A binder for this site on an anti-sigma factor antagonist from Eubacteriales has to satisfy two kinds of chemistry. The target's N-terminal strand offers backbone groups and polar side chains that need hydrogen-bond partners once water is displaced, while the neighbouring helix and loop present aromatic and aliphatic side chains to be covered. The binder here is a nanobody. All structures and binding effects described are predicted by computation, and none has been measured in an experiment.

Target sequence: MQITHESYEDRLVLHYCGELDHHAARQAMDYAENLAVLYPSVRFMLDLSGLTFMDSSGLAVVLNLYRILQRSGRTMAVYGCPKQPLRVFQAAGIPKIIPFEEEVTC

Starting nanobody: DVQLVESGGGLVQPGGSLRLSCAASGFISSLDVMGWFRQAPGKEREFIGTIILSDGNTFYAVSVKGRFTISRDNSKNTLYLQMNSLRPEDTAVYYCAAQGKYFTLNQRSSIYWGQGTLVTVSS

Predicted structure:
């Protein structure tokens, strides 16, 4: 599991690659939370196109980050979500809460 | 691992200036972003500003914008916080923080903190 980020004046893009499961979830969440601390005035764009697998632990990572950002008035959207992770999100009703897009738009 | 050591804190009068330093050592080539935070007694830690190490772009909290400037000396791996027009409400312990370019599984921590340096603004 690997996460990278790119910063812009008004937004931060996070690129997720690999498997987002219970083995990676806590550390992946810590990484994203630390970026939210270091970039308090930007919106987040989560590029999930590199995910090969996700379970309910990975879903919790995404949802918890969204809630943290919402408490500070910031927005988040998910981009390029592959079919298997998307089914996990859809089963939990997450697209009703968090915007899902097919590709990253700056 | 990365170690961060702040210095330059002290007592200064209102309206005065002070420059803080944050010396970074260890695996510093892995870092992508650094920032300054502060914590006054009995309060939560407050964001001050961030610098992106790849392009030098900076972001500041509204409370310090125009008074504080973040800069970096790449040759010494040192982050600076220039604080001007200091006010009593700027009194706090100031912390340096840094985060790596990307996460990999089993990394002990994704963010590094210094021990802090005390700044007191009082007449």
């Amino acid at each position: 599991m690997q996460i990278t980020h790119e910063s812009y004046e008004d937004r931060l893009v996070l690129h997720y690659c690999g498997e987002l499961d219970h083995h990676a979830a806590r550390q992946a969440m810590d990484y994203a939370e630390n970026l939210a601390v270091l970039y308090p005035s930007v919106r987040f764009m989560l590029d999930l196109s590199g995910l090969t697998f996700m379970d309910s632990s990975g879903l919790a990572v995404v949802l918890n980050l969204y809630r943290i950002l919402q408490r500070s008035g910031r927005t988040m959207a998910v981009y390029g979500c592959p079919k298997q992770p998307l089914r996990v999100f859809q089963a939990a009703g997450i697209p009703k809460i968090i915007p899902f897009e097919e590709e990253v738009t700056c | 691992d990365v170690q961060l050591v702040e210095s330059g804190g002290g007592l200064v009068q209102p309206g005065g200036s002070l420059r803080l330093s944050c010396a970074a050592s260890g695996f510093i080539s892995s870092l992508d972003v650094m920032g300054w935070f502060r914590q006054a007694p009995g309060k939560e830690r407050e964001f001050i500003g961030t610098i992106i190490l790849s392009d030098g772009n900076t972001f500041y909290a509204v409370s310090v914008k125009g008074r504080f400037t973040i800069s970096r000396d790449n040759s010494k791996n040192t982050l600076y916080l220039q604080m001007n027009s200091l006010r009593p409400e700027d009194t706090a312990v100031y912390y340096c923080a840094a985060q790596g370019k990307y996460f990999t599984l089993n990394q002990r921590s994704s963010i590094y903190w210094g021990q802090g340096t005390l700044v007191t603004v009082s007449s």

Numbering runs sequentially along each chain rather than by an antibody scheme. Every replacement is made in the nanobody, on the best design so far, and is judged against that design.

Round 1 makes Y102T in CDR3, and the predicted effect is strongly positive. Threonine rests against target Q2 and T4, as tyrosine does, but hydrogen bonds appear around it: from the binder's K101 backbone to target H5, binder T104 to target Q2, and binder N106 to target Q27. A small β-branched residue probably helps the loop lie extended along the target strand. Y102T is carried forward.

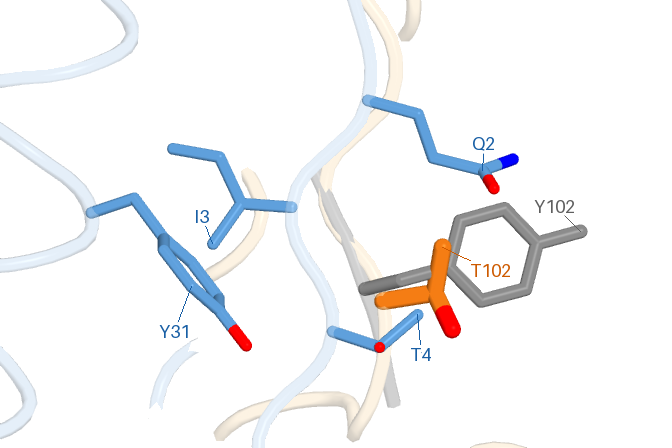
Y102T, with the old side chain in gray, the new one in orange and target Q2, I3, T4 and Y31 in blue. Only one of the repeated predictions is pictured each time, with dashes for its possible hydrogen bonds; the description keeps to bonds found in a majority of the models.

In round 2, L105V scores about level with the best design so far. Valine preserves this CDR3 position's backbone hydrogen bond with target M1 and its packing against target M1 and A24. Binder F103 and N106 give up some contacts at no evident cost, and leucine stays.

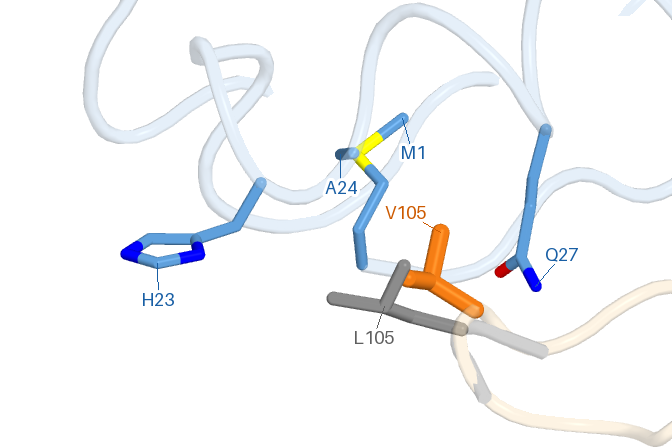
L105V beside target M1, H23, A24 and Q27.

N106V, in round 3, is expected to hurt greatly. This CDR3 asparagine hydrogen-bonds to target Q27 through both backbone and side chain, whereas valine has no polar side-chain group and makes no lasting contact. The bonds from binder T104 and L105 to target Q2 and M1 also disappear, suggesting that asparagine steadies this stretch of loop.

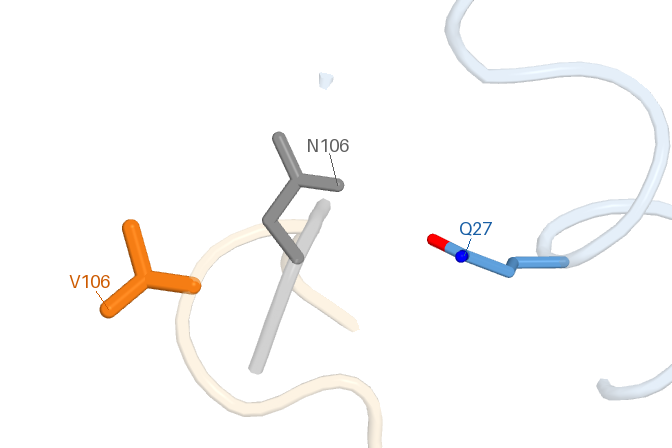
N106V next to target Q27.

Round 4 tests V33M in CDR1, which scores far below the best design so far. Both side chains lie against target L38 and Y39, but with methionine, binder T50 loses its hydrogen bond to target L38, and binder Q99 and K101 lose theirs to target Y31. The longer side chain may wedge the surfaces apart.

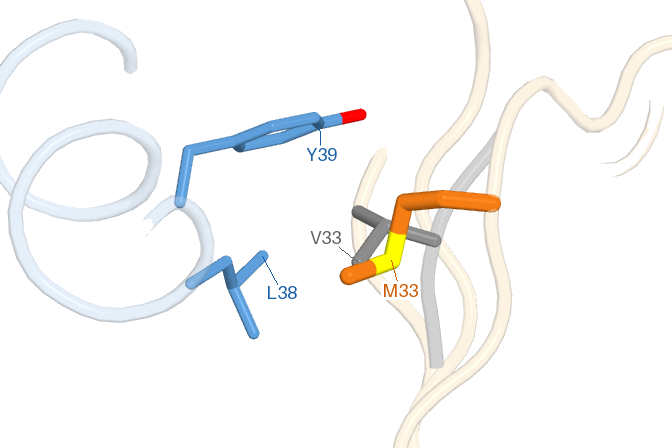
V33M with target L38 and Y39.

The predicted effect of F103E in round 5 is strongly negative. This CDR3 phenylalanine pairs its backbone with target I3 and sets its ring among target I3, Q27, A28 and Y31, bridging strand and helix. The glutamate variant cannot be placed reliably on the target, plausibly because burying a charge among these largely nonpolar groups is costly.

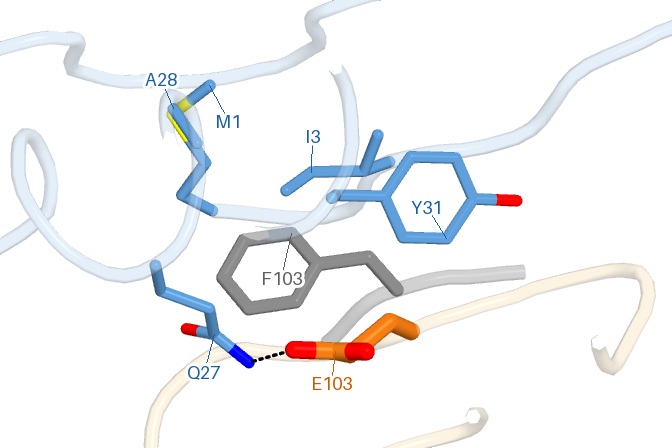
F103E among target M1, I3, Q27, A28 and Y31.

Round 6 tries F103V, and it too is expected to hurt badly. No dependable binding arrangement emerges even though valine is hydrophobic. It is probably too short to span the distance from target I3 to Y31 as the ring does.

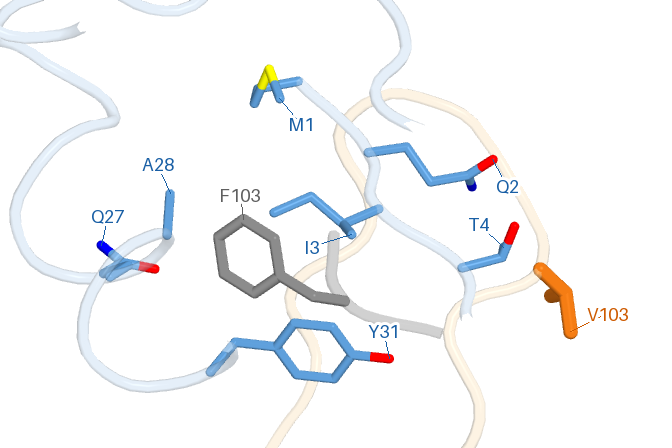
F103V, overlaid on the earlier design's pose, with target I3, Q27, A28 and Y31.

In round 7, F103Y scores below the best design so far. Tyrosine retains the backbone pairing and the packing against target I3, Q27 and Y31, but no longer touches target A28. Binder Q99 stops packing against target Y31, and binder K101 and T104 lose hydrogen bonds to the target strand, although T104 now rests against it. The site seems to favor an aromatic ring but to accommodate the extra hydroxyl poorly, and phenylalanine stays.

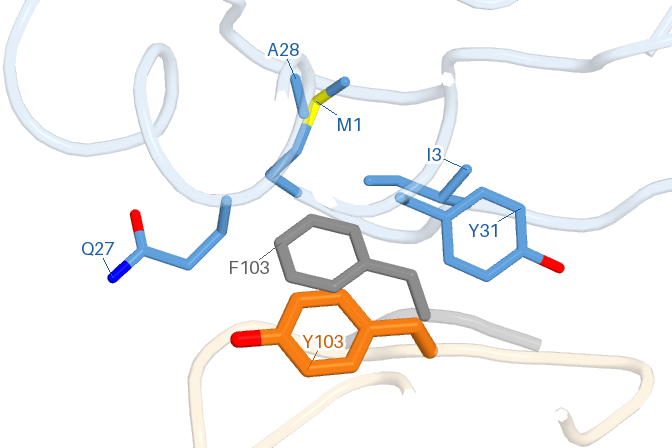
F103Y near target M1, I3, Q27, A28 and Y31.

Round 8 moves to CDR2 with I52F, whose predicted effect is negative. Isoleucine leans on target Y39, and phenylalanine keeps that contact while also reaching target S7. The contacts do not explain the decline, but they show that touching more of the target need not improve a design.

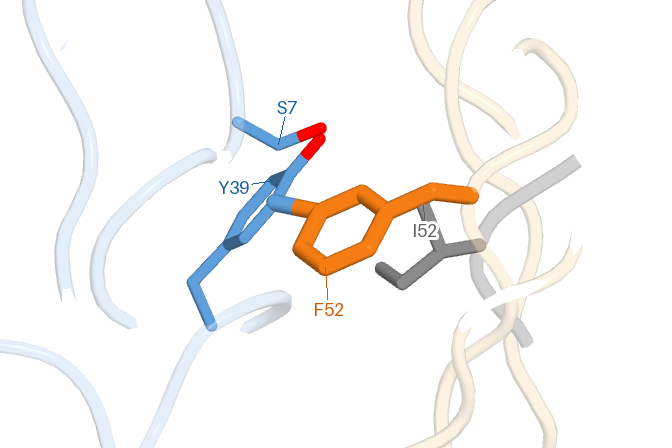
I52F beside target S7 and Y39.

L105R is expected to hurt severely in round 9. Leucine covers the nonpolar side chains of target M1 and A24, while the arginine variant yields no trustworthy model of the complex. Since valine is tolerated here, the likely trouble is arginine's charge or length.

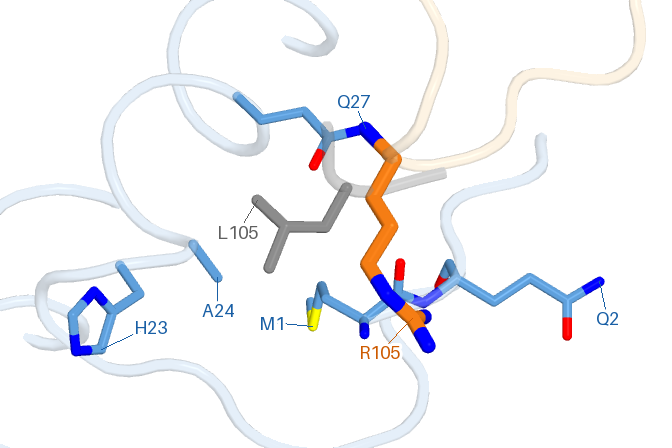
L105R with target M1, Q2, H23, A24 and Q27.

Round 10 makes T102I, which scores below the best design so far. Isoleucine still meets target Q2 and T4, but a hydrogen bond from the binder's K101 backbone to target H5 is lost. Both residues are β-branched, so threonine's smaller size or its hydroxyl appears to matter as well.

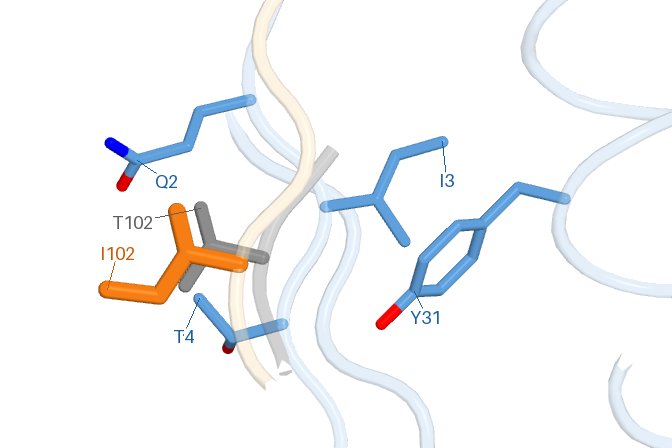
T102I alongside target Q2, I3, T4 and Y31.

For K101L, in round 11, the predicted effect is strongly negative. The backbone at this CDR3 position keeps its hydrogen bonds to target H5 and Y31, but leucine lacks lysine's packing against that histidine. Binder Q99 and T104 also lose their bonds to target Y31 and Q2. A flexible, unbranched chain may fit here in a way that a branched one cannot.

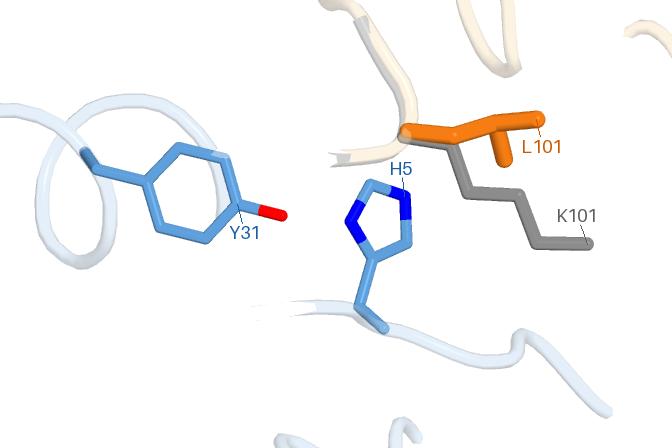
K101L near target H5 and Y31.

Round 12 tests I111L in CDR3, and the predicted effect is essentially neutral. Either isomer sits against target N34. The hydrogen bond from binder Q99 to the backbone of target Y31 drops out without an apparent penalty, and isoleucine is retained.

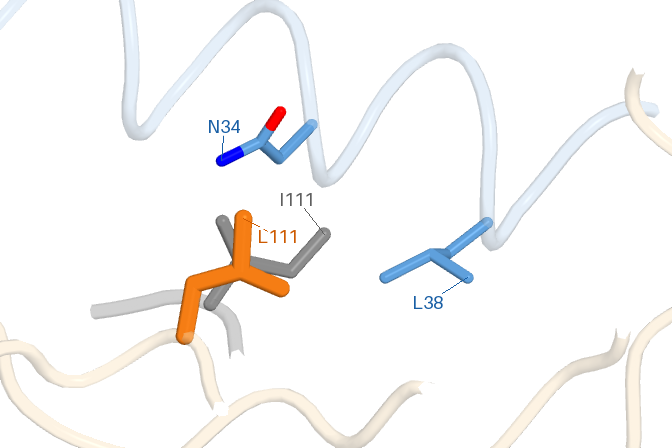
I111L with target N34 and L38.

In round 13, Q99N scores far below the best design so far. This CDR3 glutamine hydrogen-bonds to the backbone of target Y31 and lies across target Y31, L35 and L38. Asparagine offers the same amide on a chain one methylene shorter, and the variant finds no convincing position on the target. Lost reach or lost nonpolar surface could be responsible.

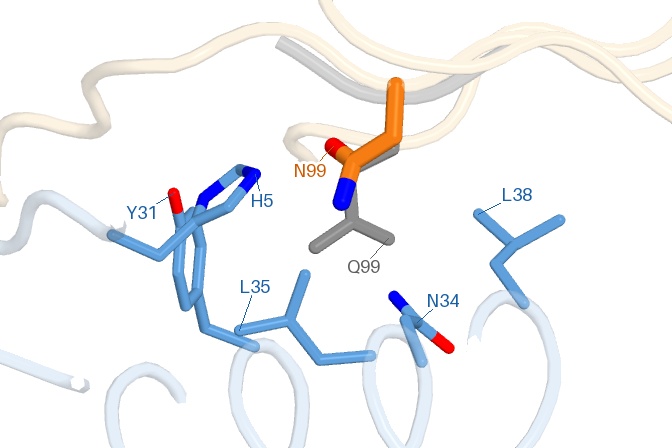
Q99N among target H5, Y31, N34, L35 and L38.

Round 14 brings T102N, which is expected to hurt greatly. Threonine fits against target Q2 and T4, but with asparagine the whole complex becomes uncertain, so polarity alone is not enough. Asparagine favors extended strands less than threonine does, and the results for tyrosine and isoleucine also fit a preference for a compact β-branched residue.

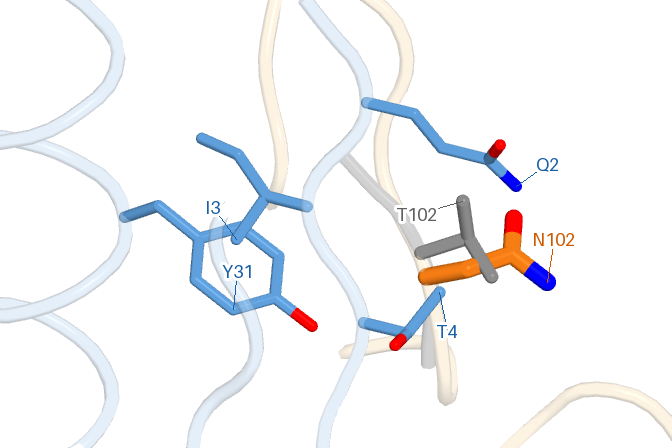
T102N beside target Q2, I3, T4 and Y31.

V33Y, in round 15, has a strongly negative predicted effect. Valine nestles against target L38 and Y39, whereas the tyrosine variant has no reliable docked arrangement. Together with the methionine result, this suggests that there is little room for a larger side chain.

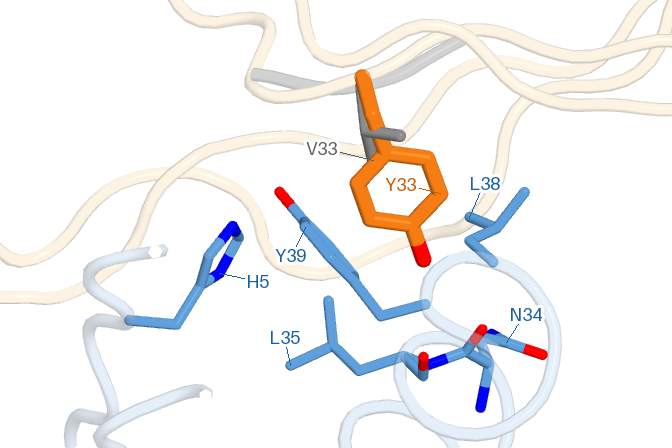
V33Y, overlaid on the earlier design's pose, with target H5, N34, L35, L38 and Y39.

Round 16 makes G100P in CDR3, which scores above the best design so far. Glycine only grazes target H5 and Y31, while proline's backbone accepts a hydrogen bond from that tyrosine. Binder K101, T102 and S110 gain hydrogen bonds to target H5, T4 and N34, respectively. In exchange, binder T104 and N106 lose bonds to target Q2 and Q27, and binder F103 leaves target A28. Proline's ring probably restricts the loop to a suitable shape, and G100P is carried forward.

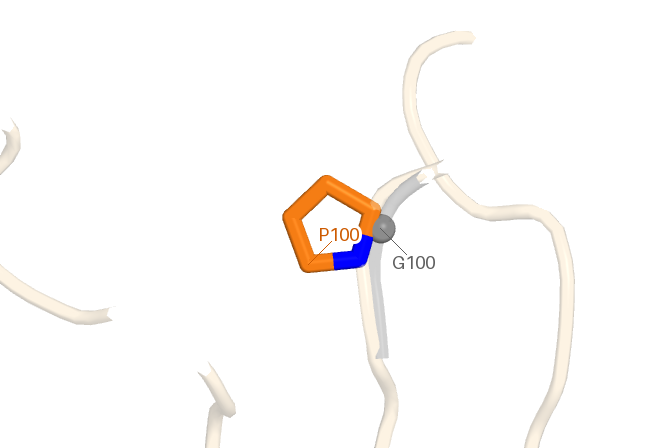
G100P, with no target residue close enough to be drawn.

The predicted effect of I111F in round 17 is negative. Phenylalanine keeps isoleucine's contact with target N34 and extends to target L38. Contacts shift along CDR3, with gains for binder F103 and T104, but binder T102 leaves target Q2 and binder S110 loses its hold on target Y31 and N34. Given that leucine is tolerated, the bulkier ring may be displacing its neighbour.

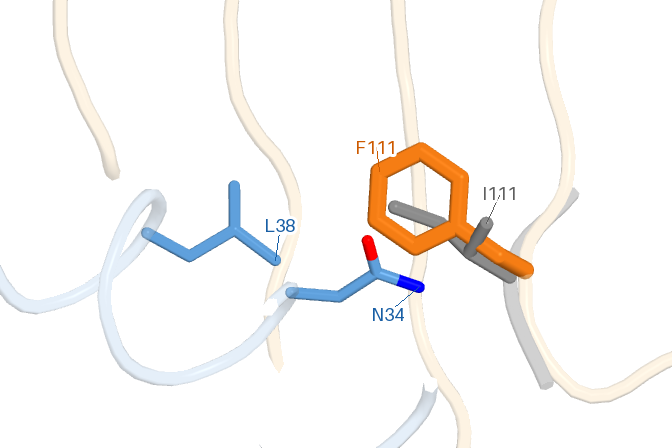
I111F next to target N34 and L38.

In round 18, S110Y is expected to hurt severely. This CDR3 serine tucks against target Y31 and hydrogen-bonds to target N34. With tyrosine the binder's placement is unresolved, probably because the ring cannot fit where the loop runs so close to the helix.

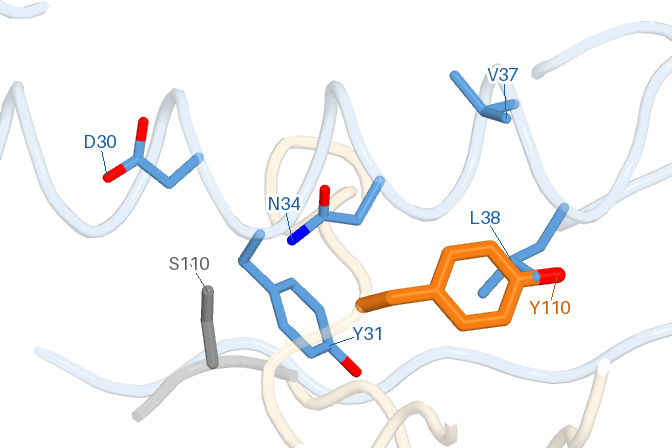
S110Y, overlaid on the earlier design's pose, with target D30, Y31, N34, V37 and L38.

Round 19 tests Q99I, which is expected to help. Isoleucine gives up glutamine's hydrogen bond to the backbone of target Y31, keeps the packing against target Y31, L35 and L38, and adds target N34. Read alongside the asparagine result, this suggests that nonpolar coverage of the helix matters more here than an amide. Q99I is kept.

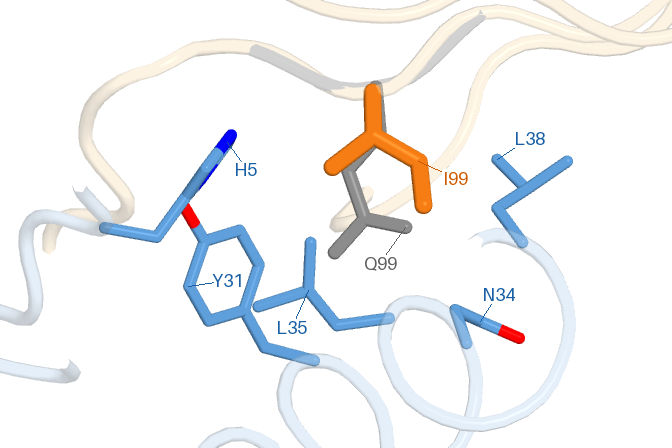
Q99I among target H5, Y31, N34, L35 and L38.

The best design overall is Q99I/G100P/Y102T. It scores far above the starting nanobody, and its interface is predicted with confidence.

Final sequence: DVQLVESGGGLVQPGGSLRLSCAASGFISSLDVMGWFRQAPGKEREFIGTIILSDGNTFYAVSVKGRFTISRDNSKNTLYLQMNSLRPEDTAVYYCAAIPKTFTLNQRSSIYWGQGTLVTVSS

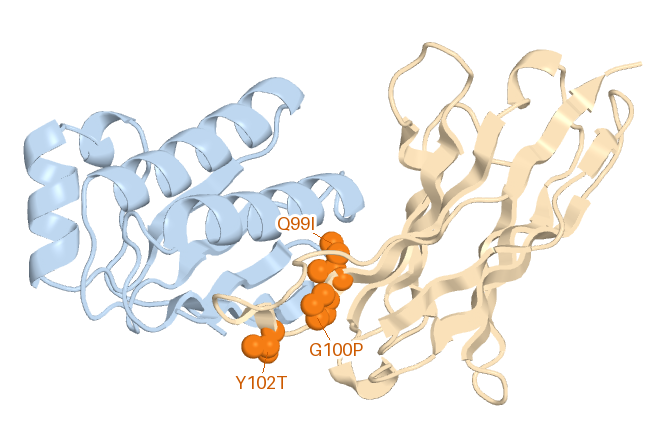
The whole final complex, with the target in pale blue, the binder in pale orange and the side chains that differ from the start as orange spheres.

Against this target, the predictions favor a CDR3 that pairs its backbone with the target's N-terminal segment while covering the adjacent helix. Binder positions 101, 103 and 105 make that pairing with target H5, I3 and M1. Their preferred side chains are lysine over leucine at 101, phenylalanine between strand and helix at 103, and an aliphatic residue such as leucine or valine at 105. Proline at 100 and threonine at 102 appear to hold the loop in shape, with asparagine at 106 supporting it beside target Q27.

Along the helix and the loop after it, the predictions favor modest side chains on the binder: isoleucine at 99 over target Y31, L35 and L38, serine at 110 and isoleucine or leucine at 111 beside target N34, and valine at 33 and isoleucine at 52 against target Y39. Binder F37, F47, T50 and F59 complete the modelled interface around target V37, L38 and P40, although no replacement tests them. The changes predicted to be worth avoiding are charge at 103 or 105, loss of the ring or an added hydroxyl at 103, asparagine at 99 or 102, valine at 106, and extra bulk at 33, 52, 102, 110 or 111.